The target is the cellobiose-specific PTS system IIA component from Lactococcus.

Target sequence: MSDKYENPTSDEYMEVVMGIIMSGGNAKGLAFQAIQQAKEGNFAEAEQSLTDASNELRNAHDVQTDLLTRLAQGEKIGWNLYMVHAQDHLMNAITFKDLAVELVGQEKRIQALENK

Starting design, a 70-residue minibinder: SYLERFMRLIESGKGREAQREFKRAIKQLKREAKSPEEFRRAYRIYVREALAFYLDFERNPEAVRRARNQ

All structures and binding effects here are model predictions, and none is an experimental finding.

The first mutant changes the binder's glutamine 19 to lysine, in helix 2. Here the swap raises predicted binding. Glutamine hydrogen-bonds to the target's Ser23, Asn26 and Gly19 backbone while resting against Met22. Lysine keeps the Ser23 and Met22 contacts and trades the others for a salt bridge with Glu56, and the binder's Phe22 now reaches Met22 too. A positive charge seems to suit this acidic neighborhood, and the mutant becomes the working design.

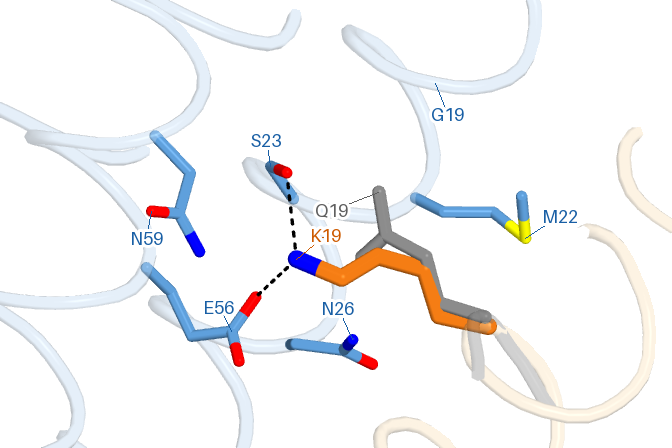
Glutamine 19 to lysine near the target's Met22, Ser23 and Glu56, with the old side chain gray, the new one orange and target residues blue. The close-ups each come from a single predicted structure, whose polar contacts are dashed; a bond that most other predictions lack is treated as absent in the text.

Next come arginine 44 to tyrosine and valine 47 to isoleucine, both in helix 3. With this pair, the binder is predicted to bind far more loosely. Arg44 forms a salt bridge with the target's Asp11, which tyrosine only grazes. Val47 sits against the target's Met14, yet the larger isoleucine hardly meets it. Either loss could be responsible, and both swaps are dropped.

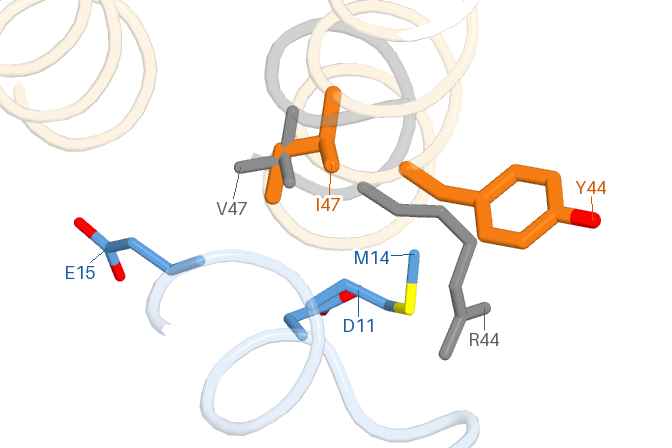
Arginine 44 to tyrosine and valine 47 to isoleucine, beside the target's Asp11 and Met14.

Provided valine 47 to lysine and arginine 48 to lysine are both present, the binder's predicted hold loosens sharply. The mutant cannot be placed reliably on the target, so its contacts are unknown. Lys47 would bring a charge to greasy Met14, and Lys48 may struggle to replace an arginine that both pairs with Asp11 and hydrogen-bonds to the target's Thr9 backbone. The working design stands.

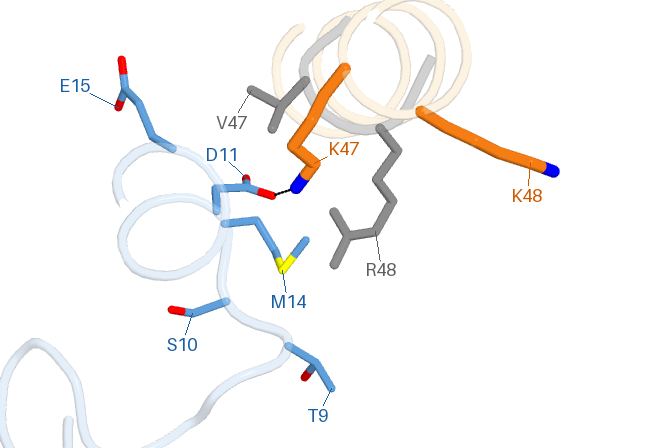
Valine 47 to lysine and arginine 48 to lysine, near the target's Thr9, Asp11 and Met14.

Changing phenylalanine 6 to methionine in helix 1 and arginine 16 to leucine in helix 2 is thought to leave the binder much less able to bind. Phe6 covers the target's Met18 and Met22, while methionine reaches only Met22. Arg16 lies along the target's Asn26, Leu30 and Glu56 and forms a salt bridge with Asp52; the shorter, neutral leucine touches only Glu56. Both sites lose contact, and neither swap is kept.

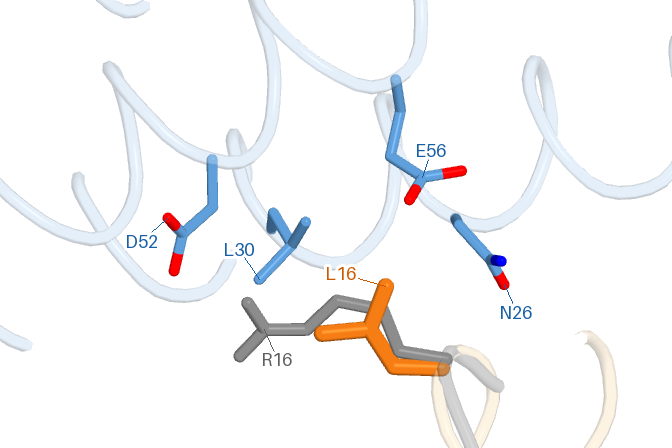
Arginine 16 to leucine, with the target's Asn26, Leu30, Asp52 and Glu56.

Arginine 16 to asparagine, together with arginine 48 to methionine, is expected to weaken the complex greatly. No trustworthy bound arrangement emerges. Neither replacement is charged, so the likely cost is the salt bridges to Asp52 and Asp11, though their shares cannot be separated. Both arginines stay.

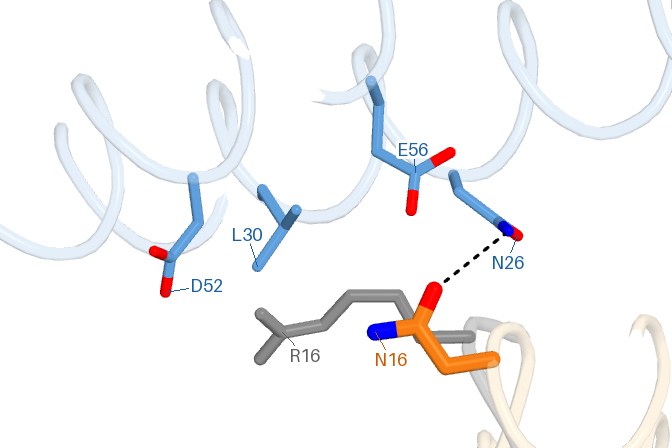
Arginine 16 to asparagine, with the target's Asn26, Leu30, Asp52 and Glu56.

Here phenylalanine 22 to alanine in helix 2 and tyrosine 43 to histidine in helix 3 lower predicted binding. Phe22 spreads across the target's Glu15, Met18 and Met22, whereas alanine just brushes Met18. His43 still meets Asp11 and Glu15, but loses tyrosine's hydrogen bond to Glu15 and its contact with the target's Glu12. The binder's Arg48 also lets go of Thr9 and Asp11, suggesting that the smaller side chains unsettle their neighbors. The pair is discarded.

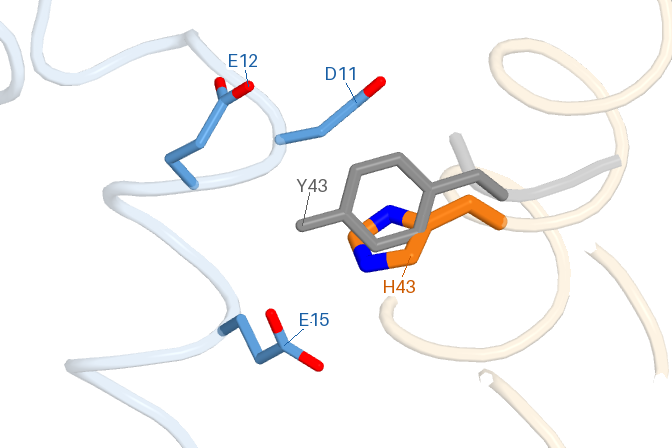
Tyrosine 43 to histidine, beside the target's Asp11, Glu12 and Glu15.

Once tyrosine 54 is changed to tryptophan, in helix 3, the binder is modelled as binding much more loosely. Both rings lie against the target's Met18, Ile21 and Met22, so the contacts do not explain the drop. The bulkier ring may simply fit this hydrophobic patch less well. Tyrosine remains.

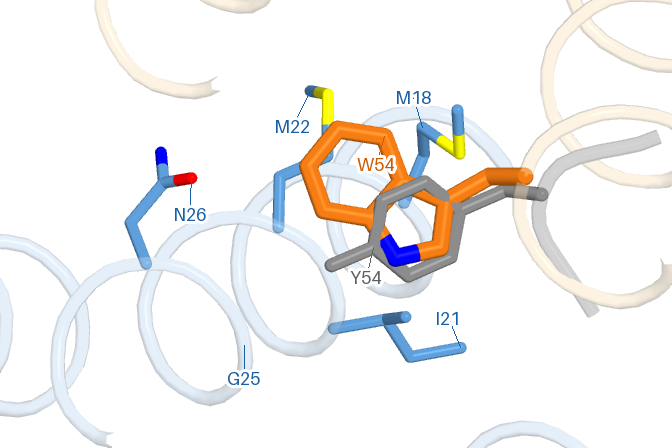
Tyrosine 54 to tryptophan, against the target's Met18, Ile21 and Met22.

With alanine 50 to leucine and tyrosine 54 to leucine in the same helix, the predicted hold slackens dramatically. The mutant has no dependable position on the target. Ala50 only skims Met18, so leucine might crowd that spot, while Leu54 gives up a broad, flat ring. Shape may matter as much as greasiness here, and the working design is unchanged.

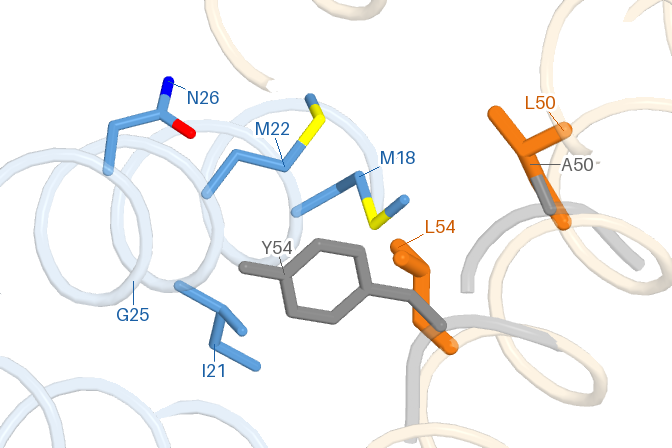
Alanine 50 to leucine and tyrosine 54 to leucine, laid onto the earlier design's pose near the target's Met18, Ile21 and Met22.

A mutant with arginine 44 to tyrosine and glutamate 58 to phenylalanine, both in helix 3, is thought to be far less able to bind. Its placement is too uncertain to read contacts from. The swaps remove the charge facing Asp11 and the carboxylate that hydrogen-bonds to the target's His89. Tyr44 has now appeared in two poor mutants, which casts suspicion on it without clearing Phe58. Neither goes forward.

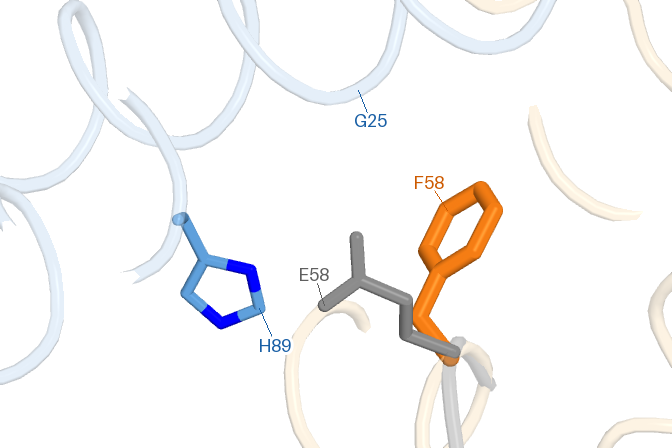
Glutamate 58 to phenylalanine, laid onto the earlier design's pose beside the target's Gly25 and His89.

Lysine 23 to phenylalanine in helix 2, paired with proline 36 to glutamate in helix 3, is expected to strengthen the complex. Lys23 has no lasting contact with the target, but phenylalanine settles against Glu15, whose side-chain carbons offer a surface for a ring. Position 36 stays clear of the target either way. The new contact is the visible explanation, although Glu36 could help through the binder's own fold. Both swaps enter the working design.

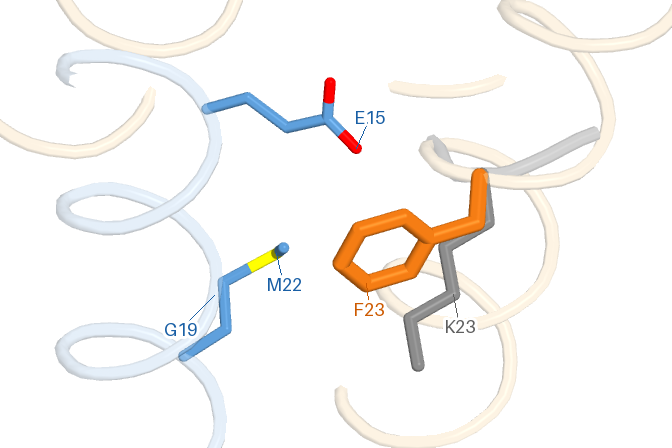
Lysine 23 to phenylalanine, near the target's Glu15, Gly19 and Met22.

Here glutamate 58 to leucine keeps predicted binding about steady. The hydrogen bond to His89 gives way to nonpolar contact with His89 and Ile21, and the binder's Arg65, in helix 4, gains contact with the target's Phe32. It looks like an even trade, and the working design retains glutamate.

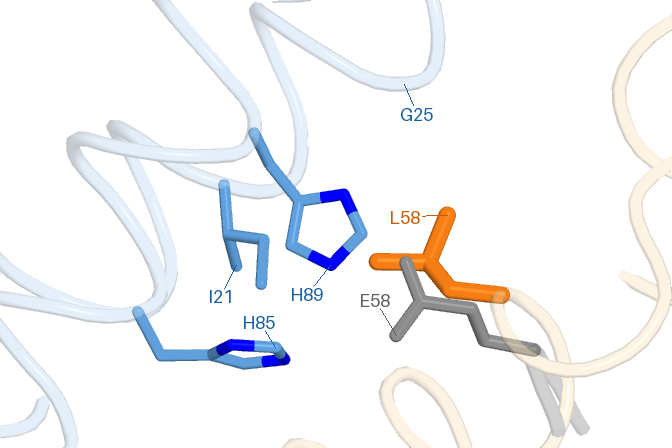
Glutamate 58 to leucine, with the target's Ile21, His85 and His89.

Once it carries tyrosine 43 to asparagine and leucine 55 to aspartate, both in helix 3, the binder is predicted to bind far more weakly. Asn43 hydrogen-bonds to Asp11 but loses tyrosine's contacts with Glu12 and Glu15. Asp55 leaves the target's Tyr82 for a hydrogen bond with His85. The binder's Arg40 also loses its salt bridge to Glu12. The new polar bonds apparently cannot repay these losses, and the mutant is set aside.

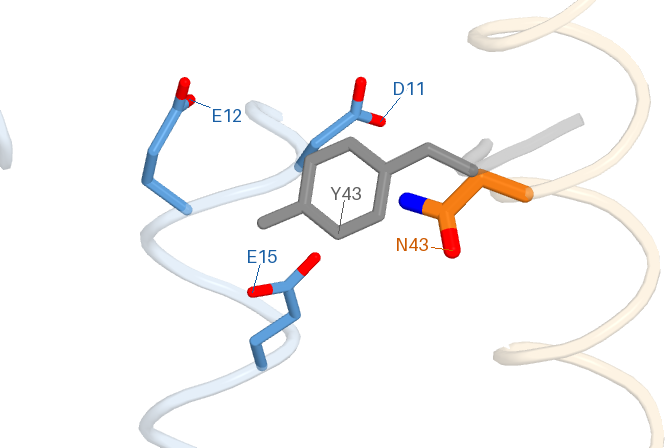
Tyrosine 43 to asparagine, beside the target's Asp11, Glu12 and Glu15.

With lysine 19 to leucine in place, the computed hold on the target loosens a great deal. Leucine still touches Met22 but can make neither the Ser23 hydrogen bond nor the Glu56 salt bridge. Glutamine and lysine both offer a polar tip, so covering Met22 alone seems insufficient. Lysine stays.

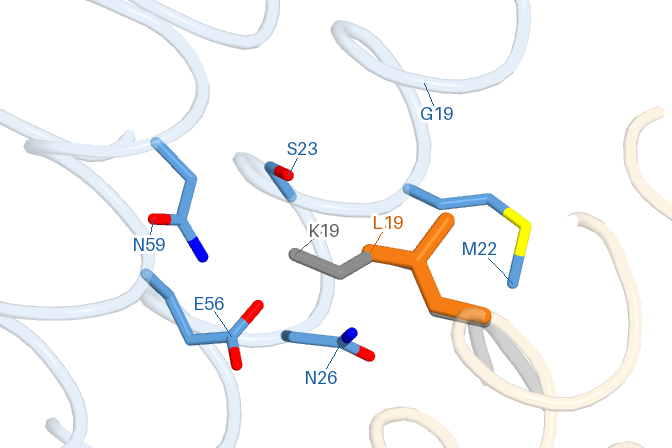
Lysine 19 to leucine, near the target's Met22, Ser23 and Glu56.

The leucine 51 to glutamate swap, in helix 3, is thought to leave the binder far less able to bind. Leucine nestles against Met18 and Tyr82; glutamate loses Tyr82 and lies between Met14 and Met18. Putting a carboxylate among methionines probably costs it water without supplying a partner charge. The swap is not kept.

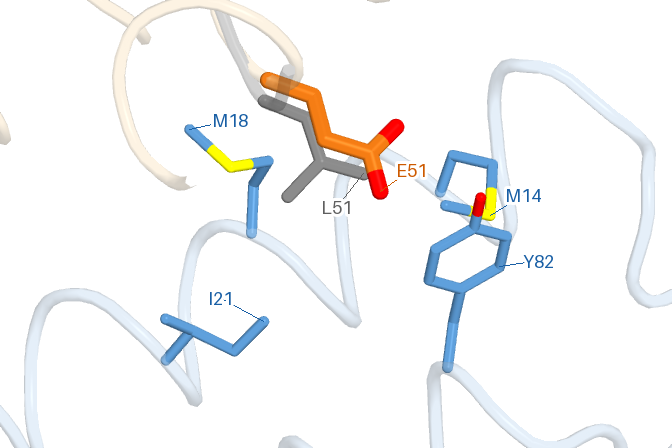
Leucine 51 to glutamate, among the target's Met14, Met18 and Tyr82.

Glutamate 58 to glutamine is expected to leave the complex essentially unchanged. The His89 hydrogen bond disappears, and glutamine makes only glancing contact with Ile21 and His89. As with leucine, this suggests that the bond and the negative charge are worth little. The working design carries on as it is.

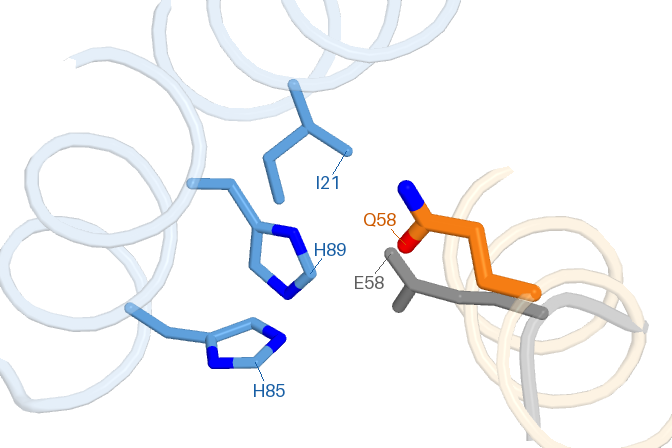
Glutamate 58 to glutamine, with the target's Ile21, His85 and His89.

Here arginine 44 to histidine, combined with glutamate 58 to leucine, raises predicted binding. His44 stays against Asp11, with a hydrogen bond replacing the salt bridge, and Leu58 again meets Ile21 and His89. The binder's Arg48 gains contact with Met14, while its Val64 and Arg65 reach the target's Lys28 and Phe32. Since Leu58 alone made little difference, the gain probably comes from His44 or from the combination. Both join the working design.

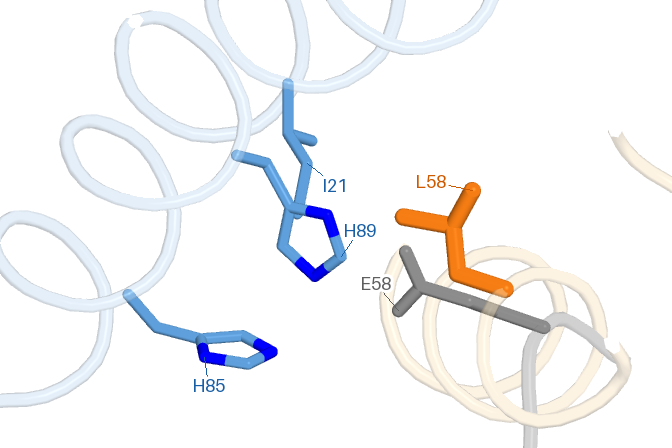
Glutamate 58 to leucine, shown with the target's Ile21, His85 and His89.

Given lysine 19 to glutamate and arginine 48 to methionine, the binder is predicted to bind much more loosely. The model finds no convincing way to seat it. Glu19 would face Glu56 with a like charge, and Met48 cannot reproduce arginine's bonds to Thr9 and Asp11. Either could be enough, and both are dropped.

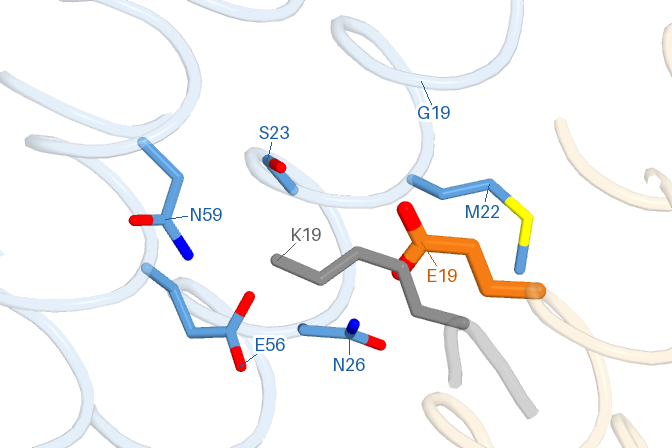
Lysine 19 to glutamate, near the target's Met22, Ser23 and Glu56.

When phenylalanine 23 to proline accompanies arginine 65 to lysine, the predicted hold falls steeply. Phe23 rests on the target's Glu15 and Gly19, while proline loses both and may distort helix 2. Lys65 preserves arginine's contact with Phe32, making proline the likelier cause, though it is not tested alone. The pair is left behind.

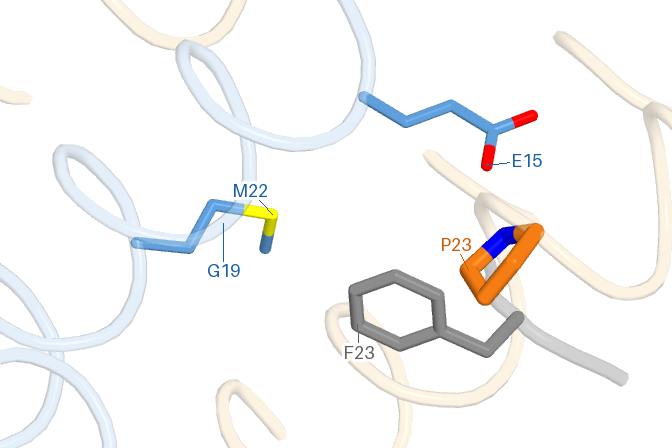
Phenylalanine 23 to proline, near the target's Glu15, Gly19 and Met22.

Valine 64 to methionine, in helix 4, is thought to leave the binder about as able to bind as before. Methionine loses valine's contact with Lys28, and the binder's Arg68 slips off the target's Gln33. These contacts seem to contribute little, and valine is retained.

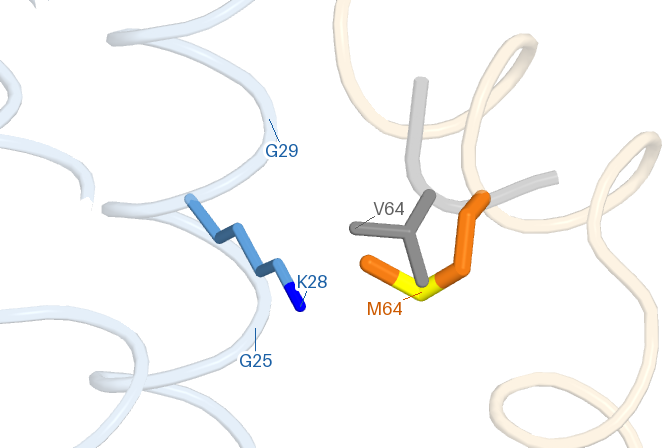
Valine 64 to methionine, near the target's Gly25, Lys28 and Gly29.

The best design overall carries glutamine 19 to lysine, lysine 23 to phenylalanine, proline 36 to glutamate, arginine 44 to histidine and glutamate 58 to leucine. It is predicted to bind far better than the start, with a confidently modelled interface.

Final sequence: SYLERFMRLIESGKGREAKREFFRAIKQLKREAKSEEEFRRAYHIYVREALAFYLDFLRNPEAVRRARNQ

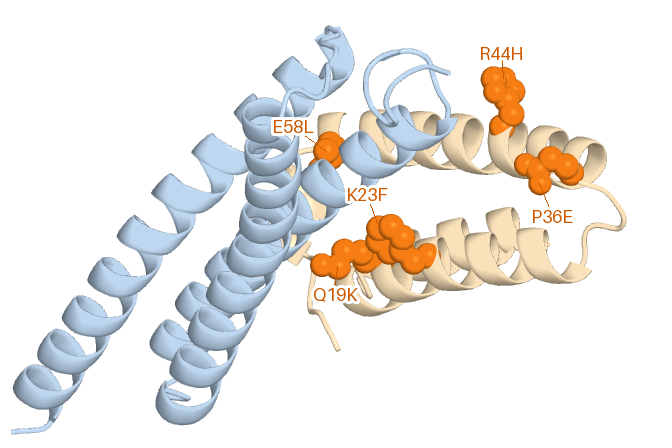
The whole final complex, with the target pale blue, the binder pale orange and side chains that differ from the start as orange spheres.

The predictions favor a binder that covers the target's Met14, Met18, Ile21, Met22 and Tyr82 with well-fitted hydrophobic side chains, supplied here by Phe6, Phe22, Val47, Leu51, Tyr54 and Leu55. Single swaps make the clearest case for leucine at 51 and tyrosine at 54.

Around that patch, they favor partners for the target's acidic residues: Lys19 for Glu56, Arg16 for Asp52, and Arg48 and His44 for Asp11, with the rings of Tyr43 and Phe23 beside Glu15. Apart from Lys19, these preferences rest on paired swaps. Position 58 accepts glutamate, glutamine or leucine, and position 64 valine or methionine.

They argue against placing charge among the methionines, enlarging Tyr54 to tryptophan or removing the polar tip at 19. More tentatively, they disfavor shrinking the interface aromatics, replacing Arg16 or Arg48, and putting tyrosine at 44 or proline in helix 2.